The target is an S4 domain-containing protein from Erythrobacteraceae.

Target sequence: MRIDKLLWQLRLTRSRSLAHGLVEAGHVRRNGTRVVRASQDVAIGDTLTIPLPGGVRVIELVAYPVRRGPPAEARACYRALDPHPVRGIAAGEDQPPERGHP

Starting nanobody (VHH) sequence, numbered sequentially along the chain: QVKLQESGGGLVQPGGSLRLSCASSVPVSSLIVMGWYRQAPGKQRELVAGIYDIGLTDYADSVKGRFTISRDDAKNTVFLQMNSLTTEDTAVYYCNAFDYEDDKIRVYWGQGTQVTVSS

The predicted pose of the binder on its target:
């Protein structure tokens, strides 16, 4: 499934245009490697890293979404690998005080 | 190290407007995305708006048409224009940004600015 449609259907971006733009700018990673084309296919088991306002999301794809459905349907298609995006900053980085929940 | 400083919060009546500023210690054009989150008492922090280095913007549904995020590269500042405010907009507003550096993700947060909407 192409990555730009996937990001949008998973509700990781609010628009397909944003998903496409982030991927084409080289801001999204698949399995640790920058994605260079919005048409890049993503397989089940792939890890995606997505820069979003407020933090980065790191997810593993566990199923393909069949549509852009409700949030619970989208969340069933992936597993969060970073349990708290706001706190999931790499070691040795400056970071804000803890403010969210796990 | 990037420092972010919010300003422009305060007390405003319903229907009023405020403009938040987030000044950056580095060129805002060198940051992948900057944005605003807010947290009301007893609620989870939520996205308000984001602006990407590629010029695209993103808004929470609850603020679309009322809030506008913008960027001034010459002032190294991101703005949030908030119009038609309601009591549900009362929160601490946090500026944030992040960037890739040497294949590491660096995330920066401001200290927050209080916005209170009340009669």
């Amino acid at each position: 499934m192409r990555i730009d449609k996937l990001l949008w259907q998973l509700r990781l971006t609010r628009s397909r245009s944003l998903a496409h733009g982030l991927v084409e700018a080289g801001h999204v990673r698949r399995n640790g490697t920058r994605v260079v084309r919005a048409s890049q296919d993503v397989a089940i088991g792939d890890t995606l890293t997505i820069p979003l306002p407020g933090g980065v999301r790191v997810i593993e794809l566990v199923a393909y979404p069949v549509r852009r459905g409700p949030p619970a349907e989208a969340r069933a298609c992936y597993r969060a690998l970073d349990p708290h995006p706001v706190r999931g900053i790499a070691a040795g980085e400056d970071q804000p005080p803890e403010r969210g929940h796990p | 190290q990037v420092k972010l400083q919010e300003s422009g919060g305060g007390l405003v009546q319903p229907g009023g407007s405020l403009r938040l500023s987030c000044a950056s210690s580095v060129p805002v054009s060198s940051l992948i995305v900057m944005g605003w989150y807010r947290q009301a008492p007893g609620k989870q922090r939520e996205l308000v708006a984001g602006i990407y280095d590629i010029g695209l913007t993103d808004y929470a549904d609850s603020v679309k048409g009322r809030f506008t995020i913008s960027r001034d590269d010459a002032k190294n500042t991101v703005f949030l224009q908030m119009n038609s405010l309601t009591t549900e907009d009362t929160a601490v507003y946090y500026c944030n940004a992040f960037d890739y550096e040497d294949d590491k993700i660096r995330v920066y947060w401001g200290q927050g600015t209080q916005v209170t909407v009340s009669s």

All structures and outcomes described here are computed, and none rests on a binding experiment.

## Design 1

The binder substitutions L56S and D58F in CDR2, with Y100F in CDR3, are predicted to make little difference relative to the starting design. Neither sequence can be placed reliably on the target, so there are no contacts to compare. The starting design remains the best so far, or the incumbent.

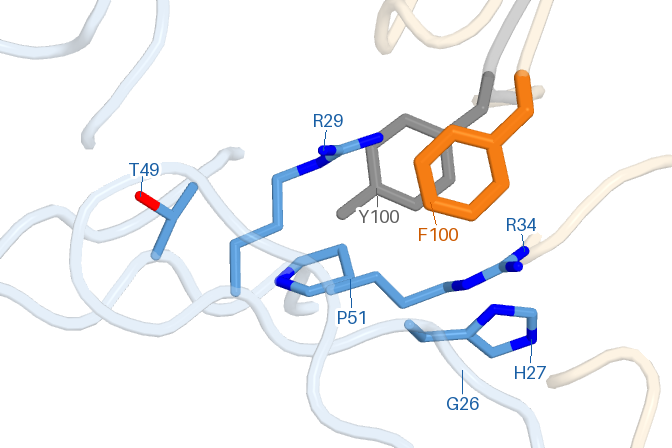
Binder Y100F near target His27, Arg29, Arg34 and Pro51, with the old side chain in gray, the new one in orange and target residues in blue. Each close-up shows one of several predicted models, with close polar atoms joined by dashes; a bond that most other predictions lack is treated as absent in the text.

## Design 2

Combining I32S in CDR1 with Y52F and I54N in CDR2 is predicted to be damaging. Two hydrophobic isoleucines become polar, and a tyrosine loses its hydroxyl. The binding mode is uncertain both before and after, so contacts cannot explain the decline. The starting design is retained.

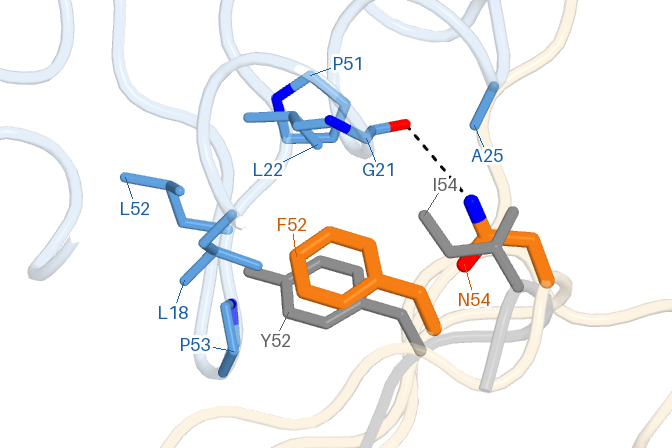
Binder Y52F and I54N with target Leu18, Gly21, Leu22, Leu52 and Pro53.

## Design 3

With F98L alone, in CDR3, the nanobody is far more likely to bind, by the model. Whereas the Phe98 binder has no well-defined position, the variant settles onto the target with Leu98 against target Pro51 and Gly55. A proline ring and a glycine backbone offer a compact surface for close packing, which plausibly accommodates a branched aliphatic side chain better than a larger, rigid phenyl ring. This design becomes the incumbent.

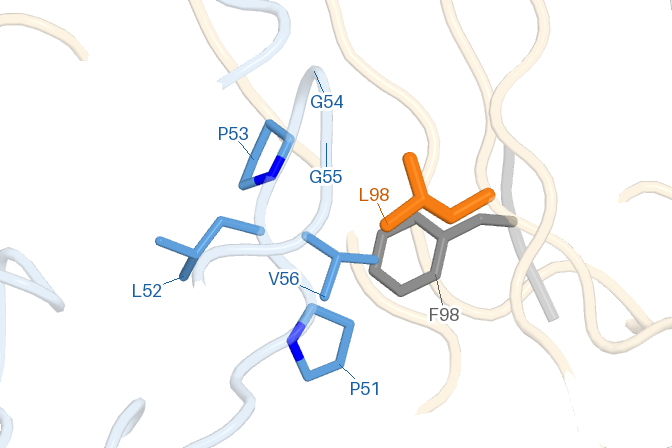
Binder F98L beside the target segment from Pro51 to Val56.

## Design 4

The CDR2 pair G50L and I54H is expected to reduce affinity sharply. In the incumbent, binder Gly50 just grazes target Pro53, and binder Ile54 rests on Gly21 in a target helix. The variant no longer docks convincingly. Leucine may need room that glycine does not, or the polar imidazole may fit the helix poorly, but their effects cannot be separated. Neither is kept.

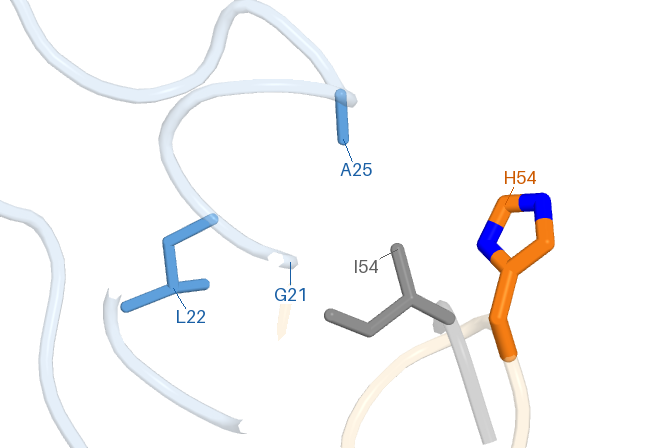
Binder I54H, with the variant overlaid on the earlier design's pose, near target Gly21, Leu22 and Ala25.

## Design 5

D53S and D58Y, both in CDR2, are predicted to be highly damaging together. Before the change, binder Asp53 hydrogen-bonds to target His27, while binder Asp58 forms a salt bridge with target Arg14 and also lies against target Leu18. Without these carboxylates, the model finds no dependable placement. This suggests that at least one aspartate helps orient CDR2, although the bulk of tyrosine could also interfere. The incumbent stands.

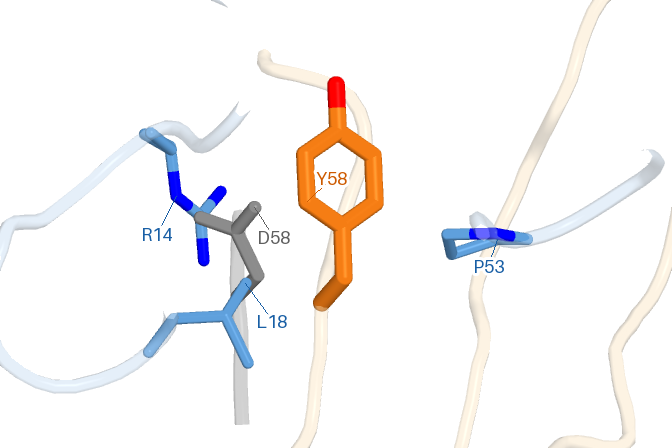
Binder D58Y with target Arg14, Leu18 and Pro53.

## Design 6

A large loss of affinity is expected from L98F, D99N and V107L in CDR3. The restored Phe98 still meets target Pro51 but exchanges Gly55 for Val56. Binder position 107 keeps target Gly55 and loses Val86, while position 99 has no persistent contact in either form. As the pose shifts, binder Tyr100 leaves target His27 and binder Ile105 leaves target Pro51. The result agrees with the preference for leucine in design 3, though the other substitutions may contribute. All are discarded.

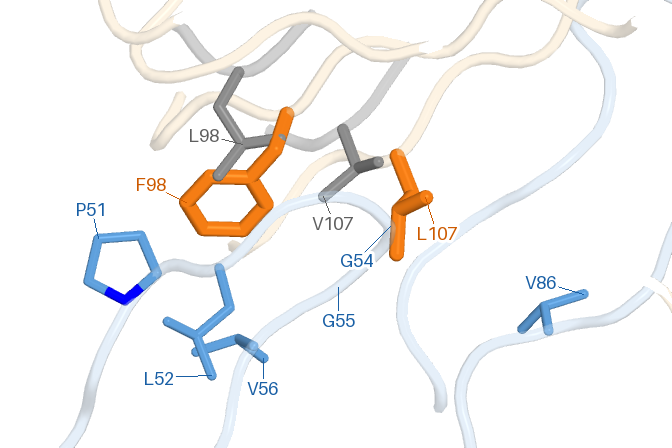
Binder V107L and L98F with target Pro51, Gly55, Val56 and Val86.

## Design 7

Y100W on its own is expected to reduce affinity. Like tyrosine, binder Trp100 packs against and hydrogen-bonds to target His27, and its larger ring also reaches target Arg29 and Arg34. However, the binder moves, bringing its Asp53 against target His27 and drawing its Asp58 off target Leu18. Accommodating the indole may cost more than the added contacts return. Design 3 remains the incumbent.

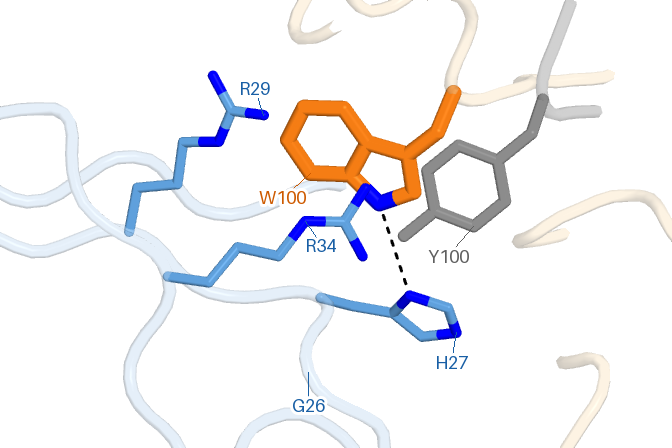
Binder Y100W with target Gly26, His27, Arg29 and Arg34.

## Design 8

I32A in CDR1 and K104N in CDR3 are together predicted to be advantageous. Binder Ile32 lies against target His27 and Pro51, whereas the shorter Ala32 makes no lasting contact, nor does either residue at position 104. In the adjusted pose, binder Tyr52 hydrogen-bonds to the backbone of target Pro51, binder Leu56 meets target Gly21, and binder Tyr100 redirects its hydrogen bond to the backbone of target His27. Some packing by binder Ile105 and Val107 is lost.

Trimming position 32 may let neighboring loops seat better, but removing a positive charge could also help near an arginine-rich surface. Both substitutions enter the new incumbent.

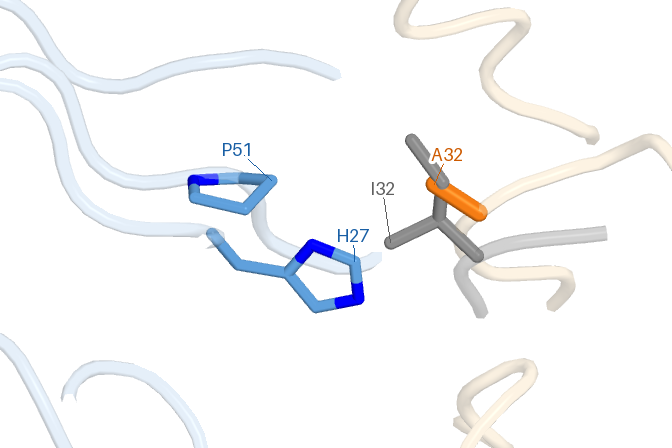
Binder I32A with target His27 and Pro51.

## Design 9

By the model, Y100W with V107H leaves the nanobody much less likely to bind. The incumbent's Tyr100 is now extensively engaged, hydrogen-bonding with target His27, Arg29 and Arg34 and also packing against Pro51 and Val56. Binder Val107 sits on target Gly54. The variant has no reliable binding mode, perhaps because larger rings disturb this close fit, and neither substitution can be singled out. Design 8 is retained.

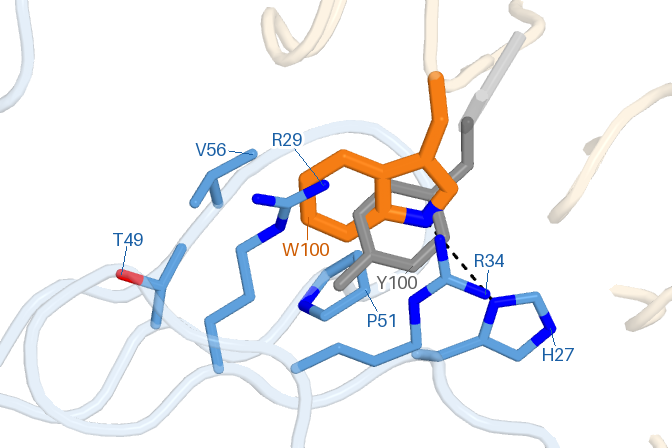
Binder Y100W among target His27, Arg29, Arg34, Thr49, Pro51 and Val56.

## Design 10

L56D in CDR2, with Y100W and D102G in CDR3, is expected to enhance affinity. Binder Leu56 contacts target Leu18 and Gly21; its replacement, Asp56, keeps Leu18 and adds a salt bridge to target Arg14. Binder Trp100 preserves the hydrogen bond to the target His27 backbone and packs against His27, Arg29, Thr49 and Pro51. Binder Gly102 gives up the aspartate's salt bridge to target Arg34 but retains a backbone hydrogen bond to Arg29.

The pose shifts as well. Binder Ala32 reaches target His27, binder Val33 meets target Pro51, and framework Tyr37 hydrogen-bonds to the target Gly54 backbone, although binder Tyr52 loses its bond to target Pro51. Since Y100W alone is unfavorable in design 7, tryptophan's fit probably depends on its surroundings, perhaps on the new charge pairing or glycine's flexibility. The trio is carried forward as the incumbent.

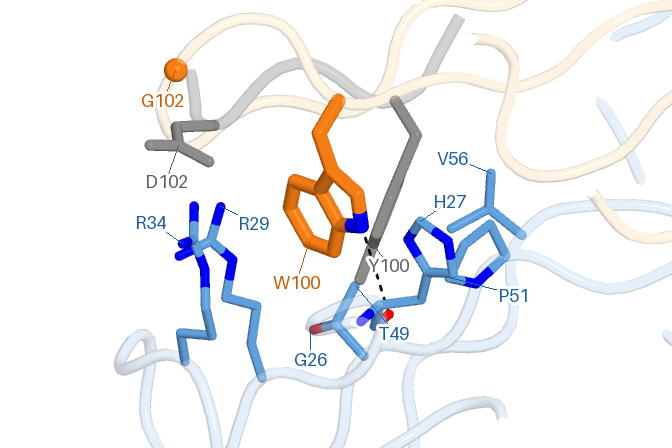
Binder Y100W and D102G with target His27, Arg29, Arg34, Thr49 and Pro51.

## Design 11

D58H, I105L and R106V are jointly predicted to be severely damaging. Binder His58 trades the aspartate's salt bridge with target Arg14 for packing against Pro53. Binder Leu105 touches target Pro51 and Val56 just as isoleucine does, and position 106 has no stable target contact before or after. Elsewhere, binder Tyr37 loses its packing with target Gly54 and its hydrogen bond to Gly55, and binder Tyr52 parts from target Leu52. Some of the damage may therefore be indirect. The incumbent is unchanged.

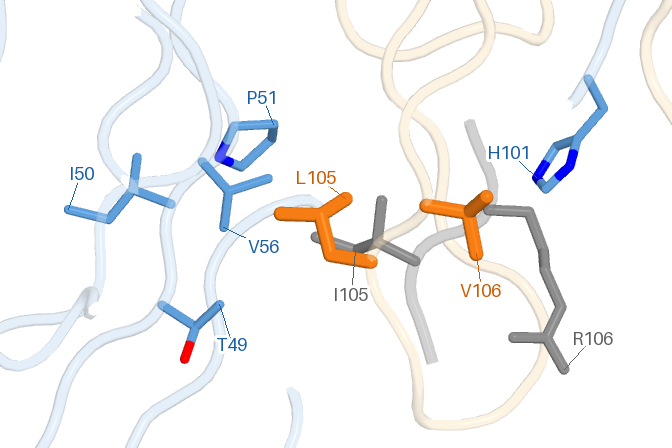
Binder I105L and R106V with target Thr49, Pro51, Val56 and His101.

## Design 12

Lower affinity is expected when D58H and I105L are combined with V107H. Binder position 58 again exchanges target Arg14 for Pro53, and Leu105 preserves the isoleucine's contacts. Position 107 only brushes the target as either valine or histidine. Binder Tyr37 loses its bond to target Gly55, and binder Trp100 leaves target Pro51. The decline is milder than in design 11, hinting that R106V costs more than V107H despite lying outside the interface. Design 10 stays.

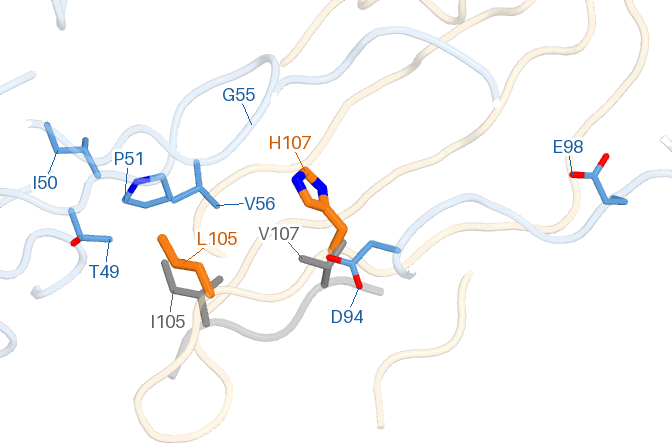
Binder I105L and V107H with target Pro51, Gly55, Val56, Asp94 and Glu98.

## Design 13

D53S with D58H is predicted to be tolerated, with no clear gain or loss. Binder Ser53 maintains the hydrogen bond to target His27, though without the aspartate's packing. Binder His58 contacts target Pro53 instead of Arg14, and the pose shifts. The salt bridge from position 58 thus appears dispensable here, possibly because binder Asp56, absent in design 5, remains available to target Arg14. Serine might also offset a cost of histidine. The incumbent is kept.

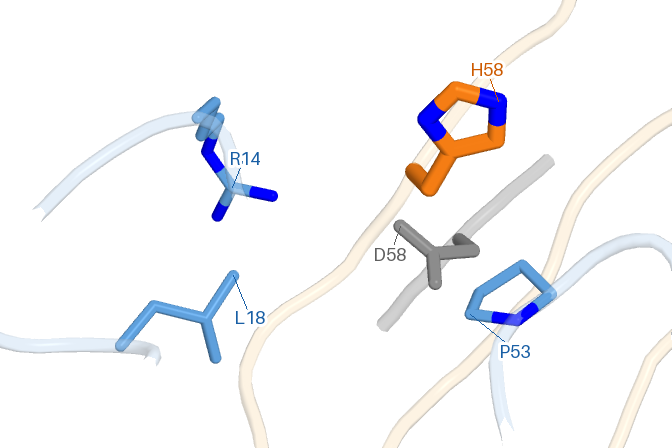
Binder D58H with target Arg14, Leu18 and Pro53.

## Design 14

Pairing D58H with V107H makes the nanobody less likely to bind, by the model. Binder His58 makes the same exchange as before, while His107 skims target Gly55 and Asp94 where valine skims Val56 and Glu98. The shifted binder loses contacts from Tyr37, Ile54 and Trp100 to target Gly55, Leu22 and Pro51, respectively. Comparison with design 13 suggests that V107H is a liability, unless D53S compensates there, and the similar outcome of design 12 suggests that I105L matters little. The pair is not adopted.

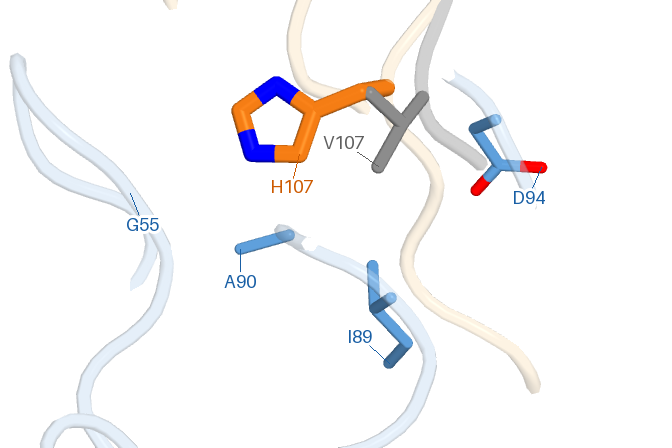
Binder V107H, with the old binder overlaid on the new pose, near target Gly55, Ile89, Ala90 and Asp94.

## Design 15

D56I, W100Y and I105P are expected to reduce affinity greatly. Binder Ile56 keeps target Leu18 but cannot form the salt bridge to Arg14. Binder Tyr100 retains target His27 and Pro51 and gains Val56, while losing Arg29 and Thr49. Binder Pro105 holds target Val56 but not Pro51. The pose moves, undoing the contacts that binder Ala32, Val33 and Tyr37 gained in design 10. Lost charge pairing and proline's constraint on the CDR3 backbone are both plausible causes. The incumbent stands.

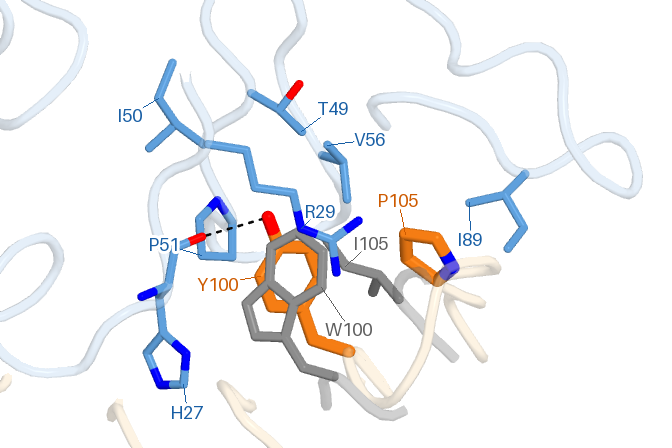
Binder W100Y and I105P with target His27, Arg29, Thr49, Pro51 and Val56.

## Design 16

The CDR2 substitutions Y52F, D56N and D58M are predicted to be strongly damaging. Binder Phe52 reproduces tyrosine's packing against target Leu18, Leu22, Leu52 and Pro53. Binder Asn56 and Met58 touch target Leu18 and Pro53, respectively, but neither supplies the charge that paired with Arg14. In the altered pose, binder Thr57 also loses its backbone hydrogen bond to that arginine. Release of target Arg14 is the likeliest explanation, although no substitution is tested separately. None is retained.

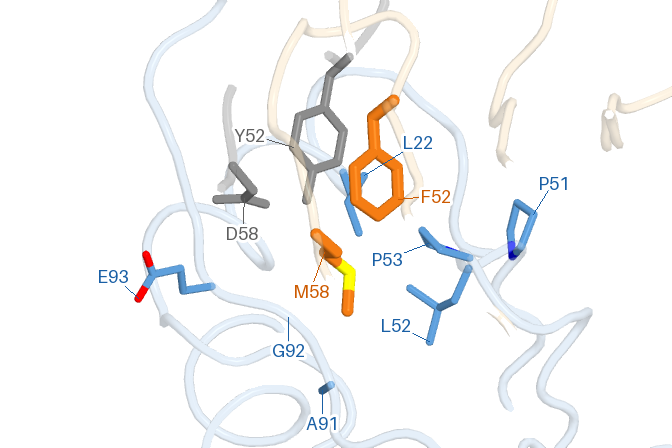
Binder Y52F and D58M with target Leu22, Pro51, Leu52 and Pro53.

## Final design and target preferences

Design 10 is the best overall and is far more likely to bind than the starting nanobody, by the model. It carries I32A, L56D, F98L, Y100W, D102G and K104N.

Final sequence: QVKLQESGGGLVQPGGSLRLSCASSVPVSSLAVMGWYRQAPGKQRELVAGIYDIGDTDYADSVKGRFTISRDDAKNTVFLQMNSLTTEDTAVYYCNALDWEGDNIRVYWGQGTQVTVSS

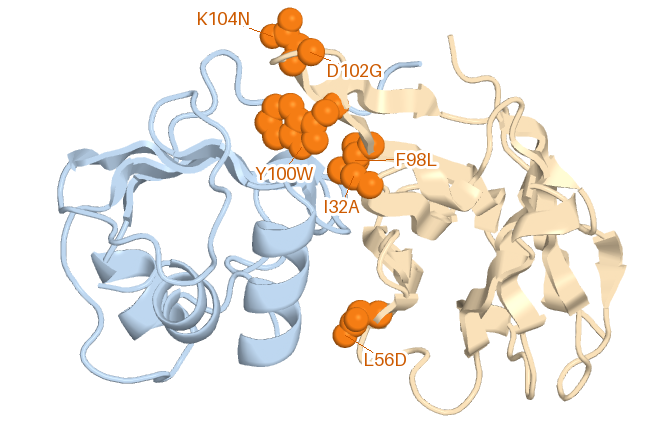
The whole final complex, with the target in pale blue, the binder in pale orange and side chains that differ from the start as orange spheres.

The predictions favor a binder that covers the target segment from Pro51 to Val56 with aliphatic side chains, here Val33, Leu47, Leu98 and Ile105, while binder Tyr37 hydrogen-bonds to the segment's glycines. Leucine rather than phenylalanine at position 98 is the only gain traced to a single substitution. Binder Tyr52 and Ile54 extend the hydrophobic surface onto the target helix around Leu22.

Around this core, the model favors acidic residues facing target arginines: binder Asp56 and Asp58 at Arg14, and binder Asp103 at Arg29. At least one carboxylate near Arg14 appears important. Target His27 is served by a small hydrogen-bonding side chain at binder position 53 and an aromatic one at 100. Tryptophan there is favored only alongside Asp56 and Gly102, and the benefit of a small residue at 32 is seen only together with Asn104.

The predictions disfavor combinations that neutralize both binder positions 56 and 58, enlarge Gly50 while replacing Ile54, place proline at 105 or histidine at 107, or replace Arg106 with valine. Each of these cautions comes from grouped substitutions, so the share owed to any one position remains uncertain.